The binding site on this bacterial DUF3052 domain-containing protein posed a problem of mixed chemistry. Its strands presented valines and a tyrosine among charged side chains, with basic loops and a helix alongside. A binder had to cover nonpolar surface while accommodating polar groups that would otherwise pair with water.

Target sequence: MAGYSGKSLGDKLGLKAGMKVYFKNLPEEVQKELKEHIKEIKIVKTVKGTLDYLHVFEKETKELKKQFPKLVENLAEKGMIWISWPKGSSKVPTDLNENIVREIGLELGIVDVKVCAVSEIWSGLKFYKRKK

Starting minibinder, 75 residues: VNLDEIDLDFSRYEDDELEYLSDRFYDYYKKKGIRRAVATYRRLFGDAFDEAAFREAFRRGKDEHFELFRRFALQ

Predicted complex (target, then binder):
Amino acid sequence: MAGYSGKSLGDKLGLKAGMKVYFKNLPEEVQKELKEHIKEIKIVKTVKGTLDYLHVFEKETKELKKQFPKLVENLAEKGMIWISWPKGSSKVPTDLNENIVREIGLELGIVDVKVCAVSEIWSGLKFYKRKK
Amino acid sequence: VNLDEIDLDFSRYEDDELEYLSDRFYDYYKKKGIRRAVATYRRLFGDAFDEAAFREAFRRGKDEHFELFRRFALQ
Repeated sequence: MAGYSGKSLGDKLGLKAGMKVYFKNLPEEVQKELKEHIKEIKIVKTVKGTLDYLHVFEKETKELKKQFPKLVENLAEKGMIWISWPKGSSKVPTDLNENIVREIGLELGIVDVKVCAVSEIWSGLKFYKRKK
Repeated sequence: VNLDEIDLDFSRYEDDELEYLSDRFYDYYKKKGIRRAVATYRRLFGDAFDEAAFREAFRRGKDEHFELFRRFALQ
């Protein structure tokens, strides 16, 4: 579903009804923008099993490198991972940027397919599994 | 990152995702050279790949490259 002037945030992120979804550190402003999609998804609190959508918000490369392999291990074959980090303009301290996030993902055998603003503060990079 | 070895499932990507990938490959191969692109695209696209059409589109620019990249991906 698309609006006449653009898609909702949930649509841009690829959230769909019925997905098993994991969020980590979901910012309040993002949760507000996703409120209609949240009503129709199955949010899980742990990274276990096979998940359709995983989205983590991180500020530190060390923390992202520690967590990212588990996200990939629990990603459904046709699922997606979003990694979000603070924009440079946000003035939120971070050692992450798009290139660093991309390199970590590619080293884990997944591929980036989309970049977008998630909020005024946060950027996001979307990954799919590769054909192996 | 070495795009020469990546495998992709083009059947699942939305148009904006195909354009994102196309632009990434275009920028990568403008730096690495068209011969490496030909080798990679022959592997990725198989019989859908048309080398002469690709070389012309790649020379013309990013938009022409995407139009052809998309066509190869959707076959």

The binder met the site with its N-terminal loop and first helix. Each candidate was made from the working design, the best so far, and replaced it only if it fared better. All structures and effects described here were computed rather than measured.

## Candidate 1: Y13M+E17P

Binder Y13, in the loop, and E17, in the first helix, both lay against target V113 and Y128. E17 also formed a salt bridge with target K126 and a hydrogen bond with Y128. When modeled, Y13M+E17P appeared to impair binding severely. No reliable bound arrangement emerged. Proline removed the carboxylate and may have distorted the helix, although its effect could not be separated from that of methionine.

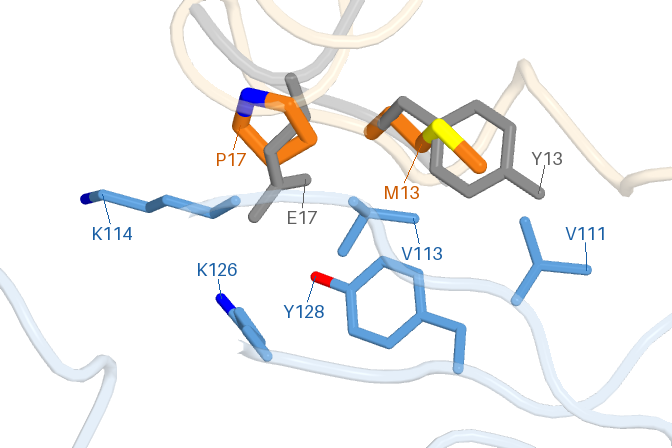
Y13M+E17P near target V113, K126 and Y128, with old side chains in gray, new ones in orange and target residues in blue. In every panel, a dashed line is a polar contact in that particular model; the description keeps to bonds found in a majority of the models.

## Candidate 2: L8I

Binder L8, in the loop, rested against target V111. With L8I, the binder was expected to bind much less tightly. Isoleucine lost that contact and only grazed target K131. Because the side chains are isomers, shape probably mattered here more than hydrophobicity alone.

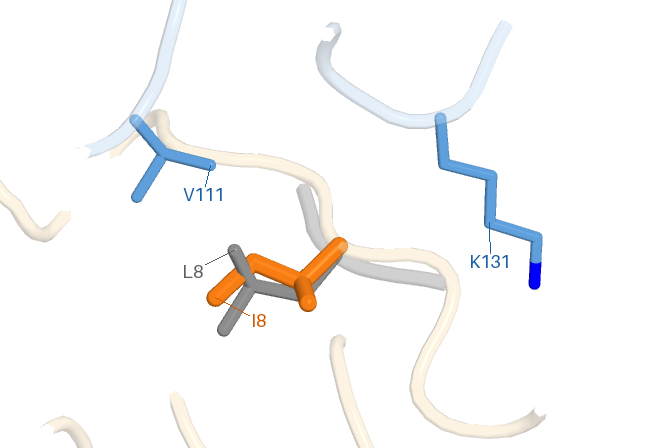
L8I beside target V111 and K131.

## Candidate 3: L21Y

Binder L21, in the first helix, made only glancing contact with target V111, D112 and V113. For predicted binding, L21Y was strongly detrimental. Tyrosine pressed against D112 and V113 and hydrogen-bonded to the D112 backbone, while binder I6 lost contact with target R130. Accommodating the larger ring may have cost more than its contacts returned.

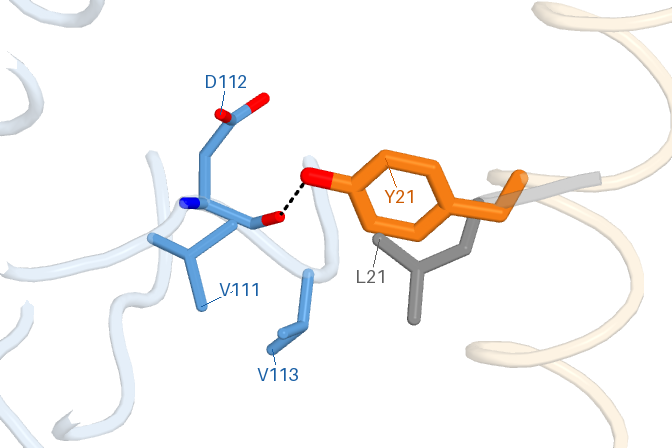
L21Y beside target V111, D112 and V113.

## Candidate 4: Y20L

Binder Y20, in the first helix, lay along the target strand from D112 to V115 and hydrogen-bonded to R102 and D112. Y20L appeared to weaken binding in the model. Leucine retained only target K114, and binder V1 and I6 also lost packing. New interactions, including salt bridges from binder E14 and E17 to K114, apparently could not replace the broad, polar ring.

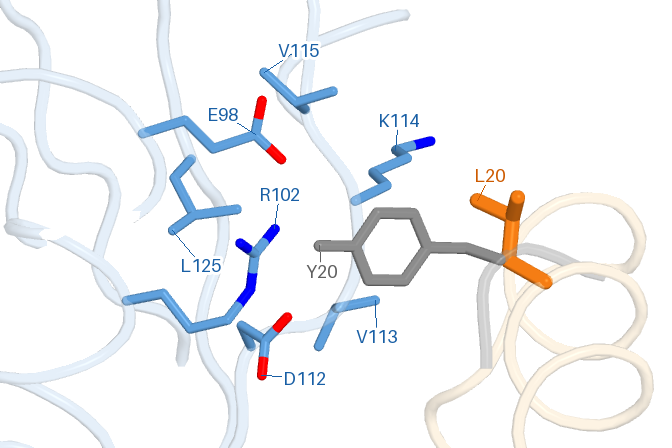
Y20L with target R102 and the strand from D112 to V115.

## Candidate 5: V1Q

The binder's terminal V1 touched E103 and L106 on a target helix. With V1Q, the binder was expected to bind about as tightly, and valine was retained. Glutamine exchanged those contacts for a hydrogen bond to target R130, suggesting that the chain end could trade packing for a polar interaction at little cost.

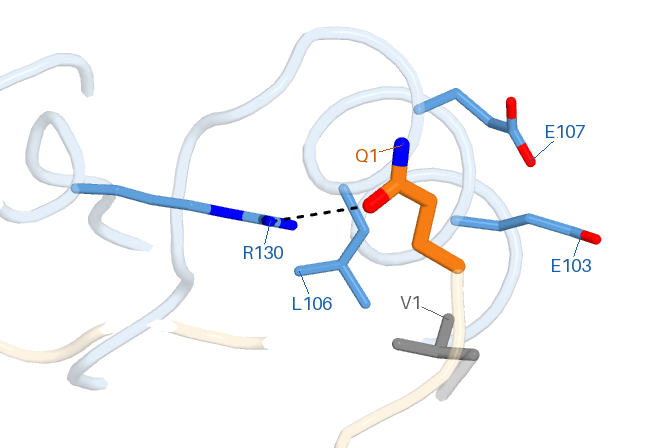
V1Q among target E103, L106 and R130.

## Candidate 6: D7N

Binder D7, in the loop, only brushed target R130 and K131. In terms of predicted binding, D7N was beneficial, and it entered the working design. Asparagine settled against K131 and hydrogen-bonded to the backbone of target K132, while binder D9 drew away from K131. Unlike a carboxylate, an amide can donate hydrogen bonds, which may have suited this loop despite the loss of a complementary charge.

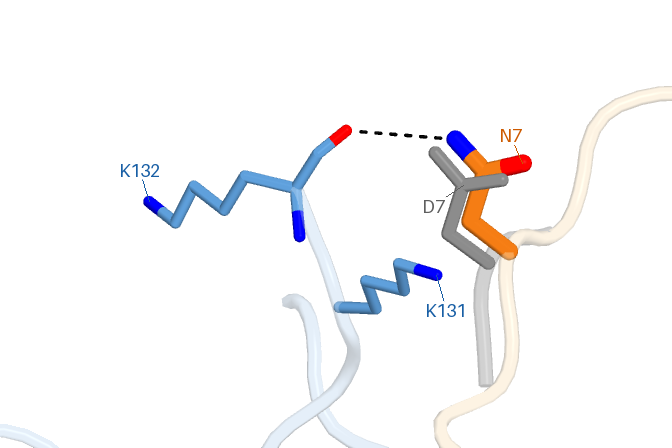
D7N beside target K131 and K132.

## Candidate 7: E17R

Binder E17 paired with target K126, hydrogen-bonded to Y128 and touched V113. Modeling E17R indicated a severe loss of binding. The binder could no longer be placed with confidence. A likely cause was the introduction of a long, positively charged side chain beside target K126 and K114.

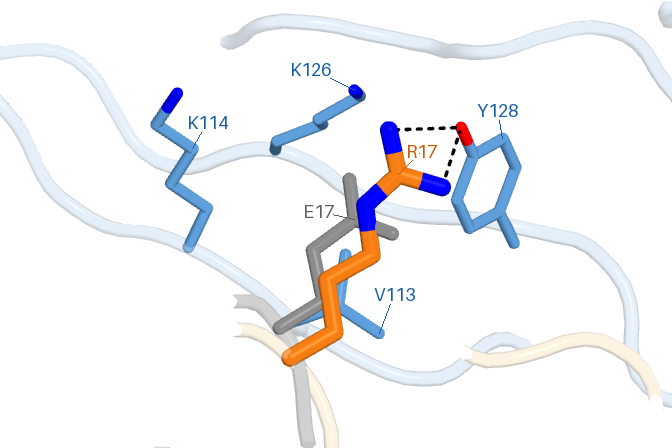
E17R with target V113, K114, K126 and Y128.

## Candidate 8: V1F+E17D

Binder V1 now touched target L106, while E17 engaged V113, K126 and Y128. With V1F+E17D, much weaker binding was expected. Phenylalanine reached target L106 and R130. Aspartate kept the salt bridge and hydrogen bond but no longer lay against Y128, and binder N7 and R12 lost hydrogen bonds to the backbones of target K132 and K78, respectively. The shorter acid may have shifted the binder, but neither mutation was tested alone.

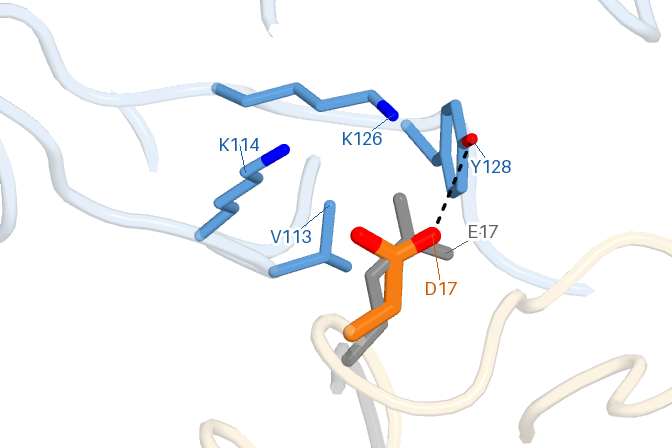
E17D with target V113, K114, K126 and Y128.

## Candidate 9: D9E+E17S

Binder D9, in the loop, skimmed target K78 and K131, and E17 held its contacts with V113, K126 and Y128. For binding, D9E+E17S was predicted to be detrimental. E9 remained peripheral, while S17 touched V113 and hydrogen-bonded to its backbone. Binder E14 took over the polar interactions with K126 and Y128, but binder Y13 lost V113 and R12 lost its bond to target G79. The compensation was probably incomplete, although each mutation's share was unresolved.

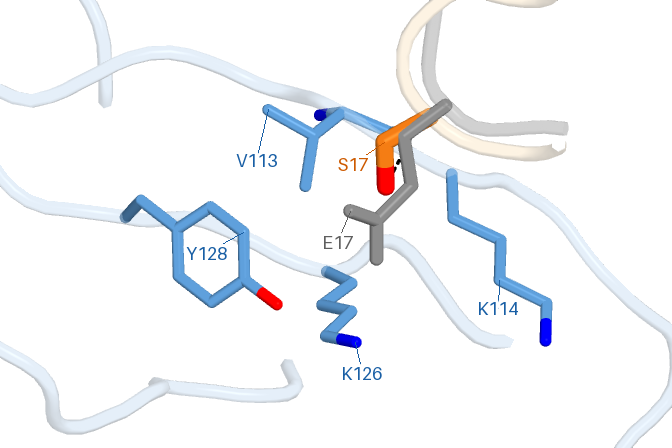
E17S with target V113, K114, K126 and Y128.

## Candidate 10: Y13K

The ring of binder Y13 sat against target V113 and Y128. When modeled, Y13K appeared to impair binding greatly. Lysine touched the same residues and binder E17 gained contact with target K114, so the contacts alone did not explain the result. A flexible, positive side chain was plausibly a poor substitute for a ring on a nonpolar patch bordered by lysines.

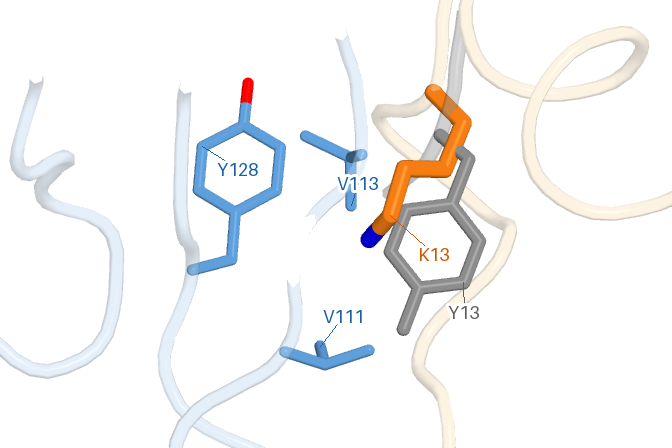
Y13K beside target V111, V113 and Y128.

## Candidate 11: L8P

Binder L8 still rested against target V111. With L8P, the binder was expected to bind less tightly. Proline left V111 and made only marginal contact with target K131. Nearby, binder N7 switched its hydrogen bond from K132 to K131, D9 gained contact with K131, and I6 lost target R130. As with isoleucine, leaving V111 was a likely cost.

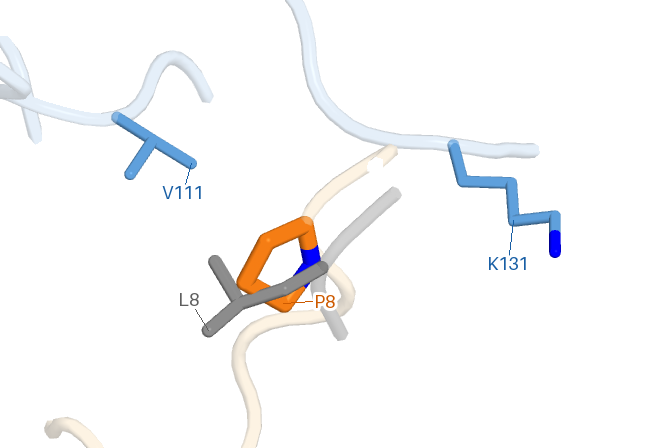
L8P beside target V111 and K131.

## Candidate 12: L8Y+S11E

In the binder loop, L8 contacted target V111, whereas S11 had no consistent partner on the target. For computed binding, L8Y+S11E was beneficial, and both mutations were carried forward. Tyrosine preserved the V111 contact, and E11 remained unengaged. Binder V1 and E17 gained contacts with target E103 and K114, respectively, although N7 lost its bond to K132. The ring may have covered V111 better, or the added negative charge may have complemented the basic site; neither effect was isolated.

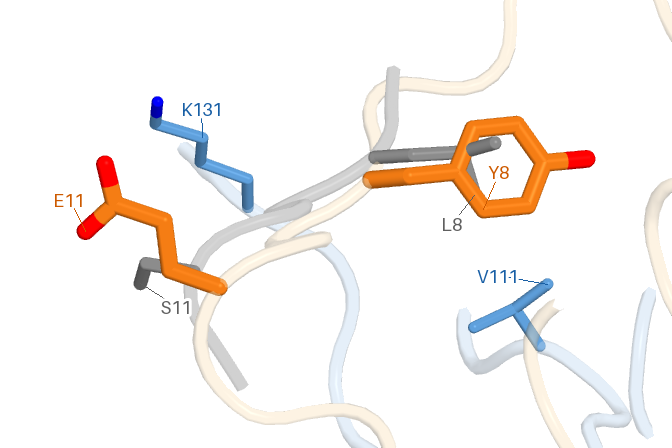
L8Y+S11E with target V111 and K131.

## Candidate 13: Y20H

Binder Y20 spanned target D112 to V115 and hydrogen-bonded to R102 and D112. In the model, Y20H appeared to leave binding essentially unaffected, so tyrosine stayed. Histidine lost the R102 bond but kept the D112 bond and contact with V113, K114 and V115. A flat ring able to hydrogen-bond to D112 thus seemed sufficient.

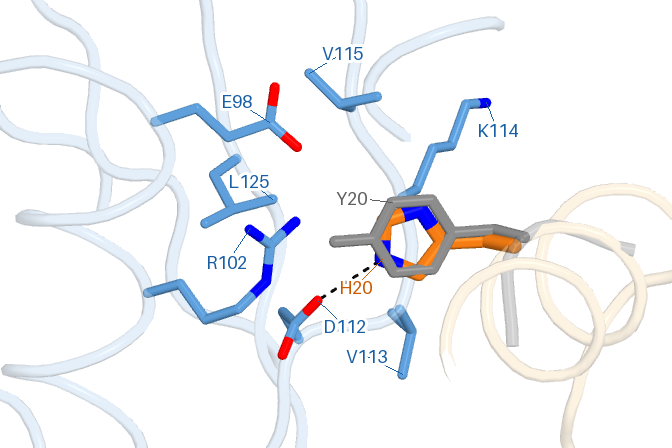
Y20H with target R102 and the strand from D112 to V115.

## Candidate 14: L21V

Binder L21 lay just within reach of target D112 and V113. With L21V, tighter binding was expected, and the mutation joined the working design. Valine touched the same residues just as lightly, leaving the gain unexplained by contacts. Together with L21Y, the result suggested that less bulk here let the helix sit more comfortably against the strand.

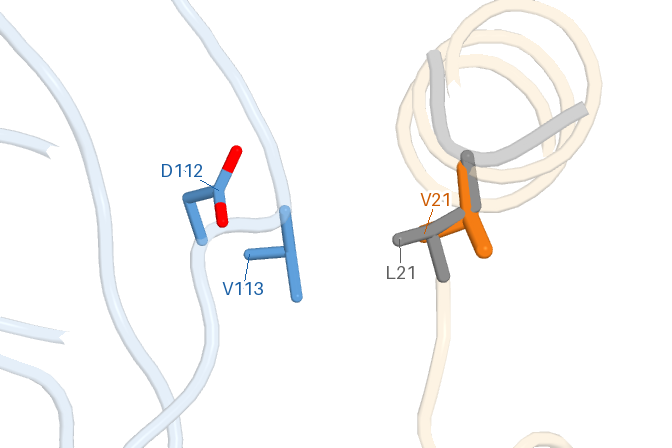
L21V beside target D112 and V113.

## Candidate 15: V1I+Y20V

Binder V1 touched target E103 and L106, while Y20 covered the target strand and bonded to R102 and D112. For predicted binding, V1I+Y20V was highly detrimental. Isoleucine preserved the terminal contacts, but V20 reached only target V113 and made no hydrogen bonds. As with Y20L, binder E14 and E17 formed salt bridges to target K114 while I6 left V111. Loss of the ring was the likelier cause, though a contribution from V1I could not be excluded.

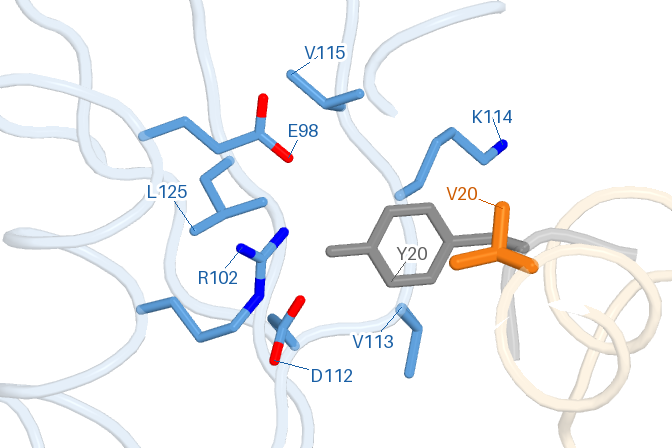
Y20V with target R102 and the strand from D112 to V115.

## Candidate 16: D9V+E17D

Binder D9 lay against target K131, and E17 engaged V113, K114, K126 and Y128. Modeling D9V+E17D pointed to greatly impaired binding. V9 contacted target R130 and K131, and binder V21 moved against V113. Aspartate kept the polar bonds to K126 and Y128 but lost packing with K114 and Y128. This again suggested a role for glutamate's extra methylene, although removing the charge at position 9 may also have mattered.

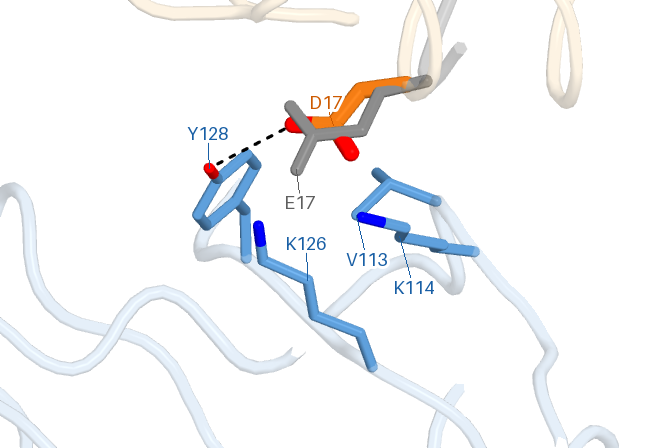
E17D beside target V113, K114, K126 and Y128.

## Candidate 17: V1L+E17P

Binder V1 rested against target E103 and L106, and E17 remained paired with K126 amid V113, K114 and Y128. With V1L+E17P, the binder was expected to bind far less tightly. The prediction gave no dependable complex. Proline at position 17 was shared with the first candidate, making the lost acid and a disturbed helix the more plausible explanation.

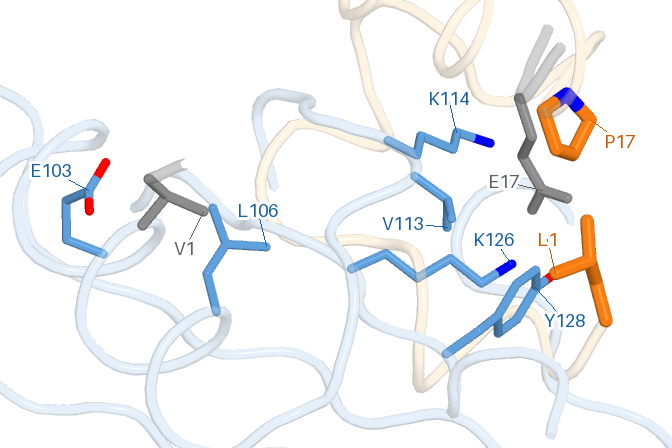
V1L+E17P overlaid on the earlier design's pose, with target E103, L106, V113, K126 and Y128.

## The final design and the site's preferences

The best design carried D7N+L8Y+S11E+L21V. Its interface was modeled with confidence, and it was predicted to bind far better than the starting binder.

Final sequence: VNLDEINYDFERYEDDELEYVSDRFYDYYKKKGIRRAVATYRRLFGDAFDEAAFREAFRRGKDEHFELFRRFALQ

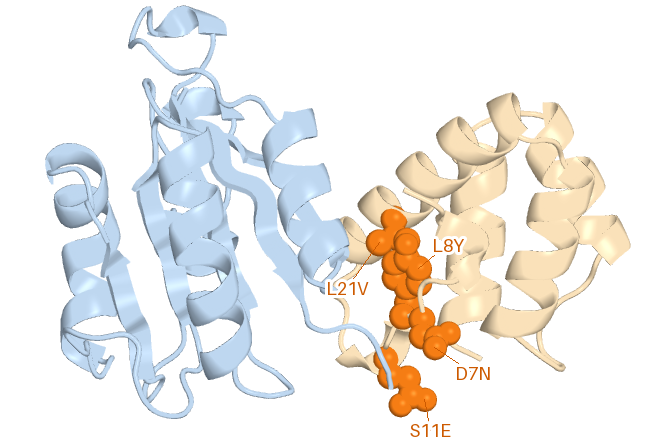
The whole final complex, with the target in pale blue, the binder in pale orange and side chains that differ from the start as orange spheres.

The predictions favored an interface built around binder positions 13, 17 and 20. Tyrosine at 13 covered target V113 and Y128, glutamate at 17 combined packing with polar bonds to K126 and Y128, and tyrosine or histidine at 20 covered the strand while bonding to D112. Binder R12 bonded to the target backbone from E77 to G79, and binder D16 and R24 formed salt bridges with target K114 and D112, respectively, but these positions were never varied.

Around this core, the predictions favored asparagine at 7, a side chain at 8 that reached target V111 (best as tyrosine, together with glutamate at 11), and compact valine at 21. Position 1 tolerated glutamine. They disfavored positive charge at 13 or 17, aliphatic replacements at 20, isoleucine or proline at 8, and a bulky ring at 21. Every combination that shortened E17 or replaced it with proline was also predicted to weaken binding.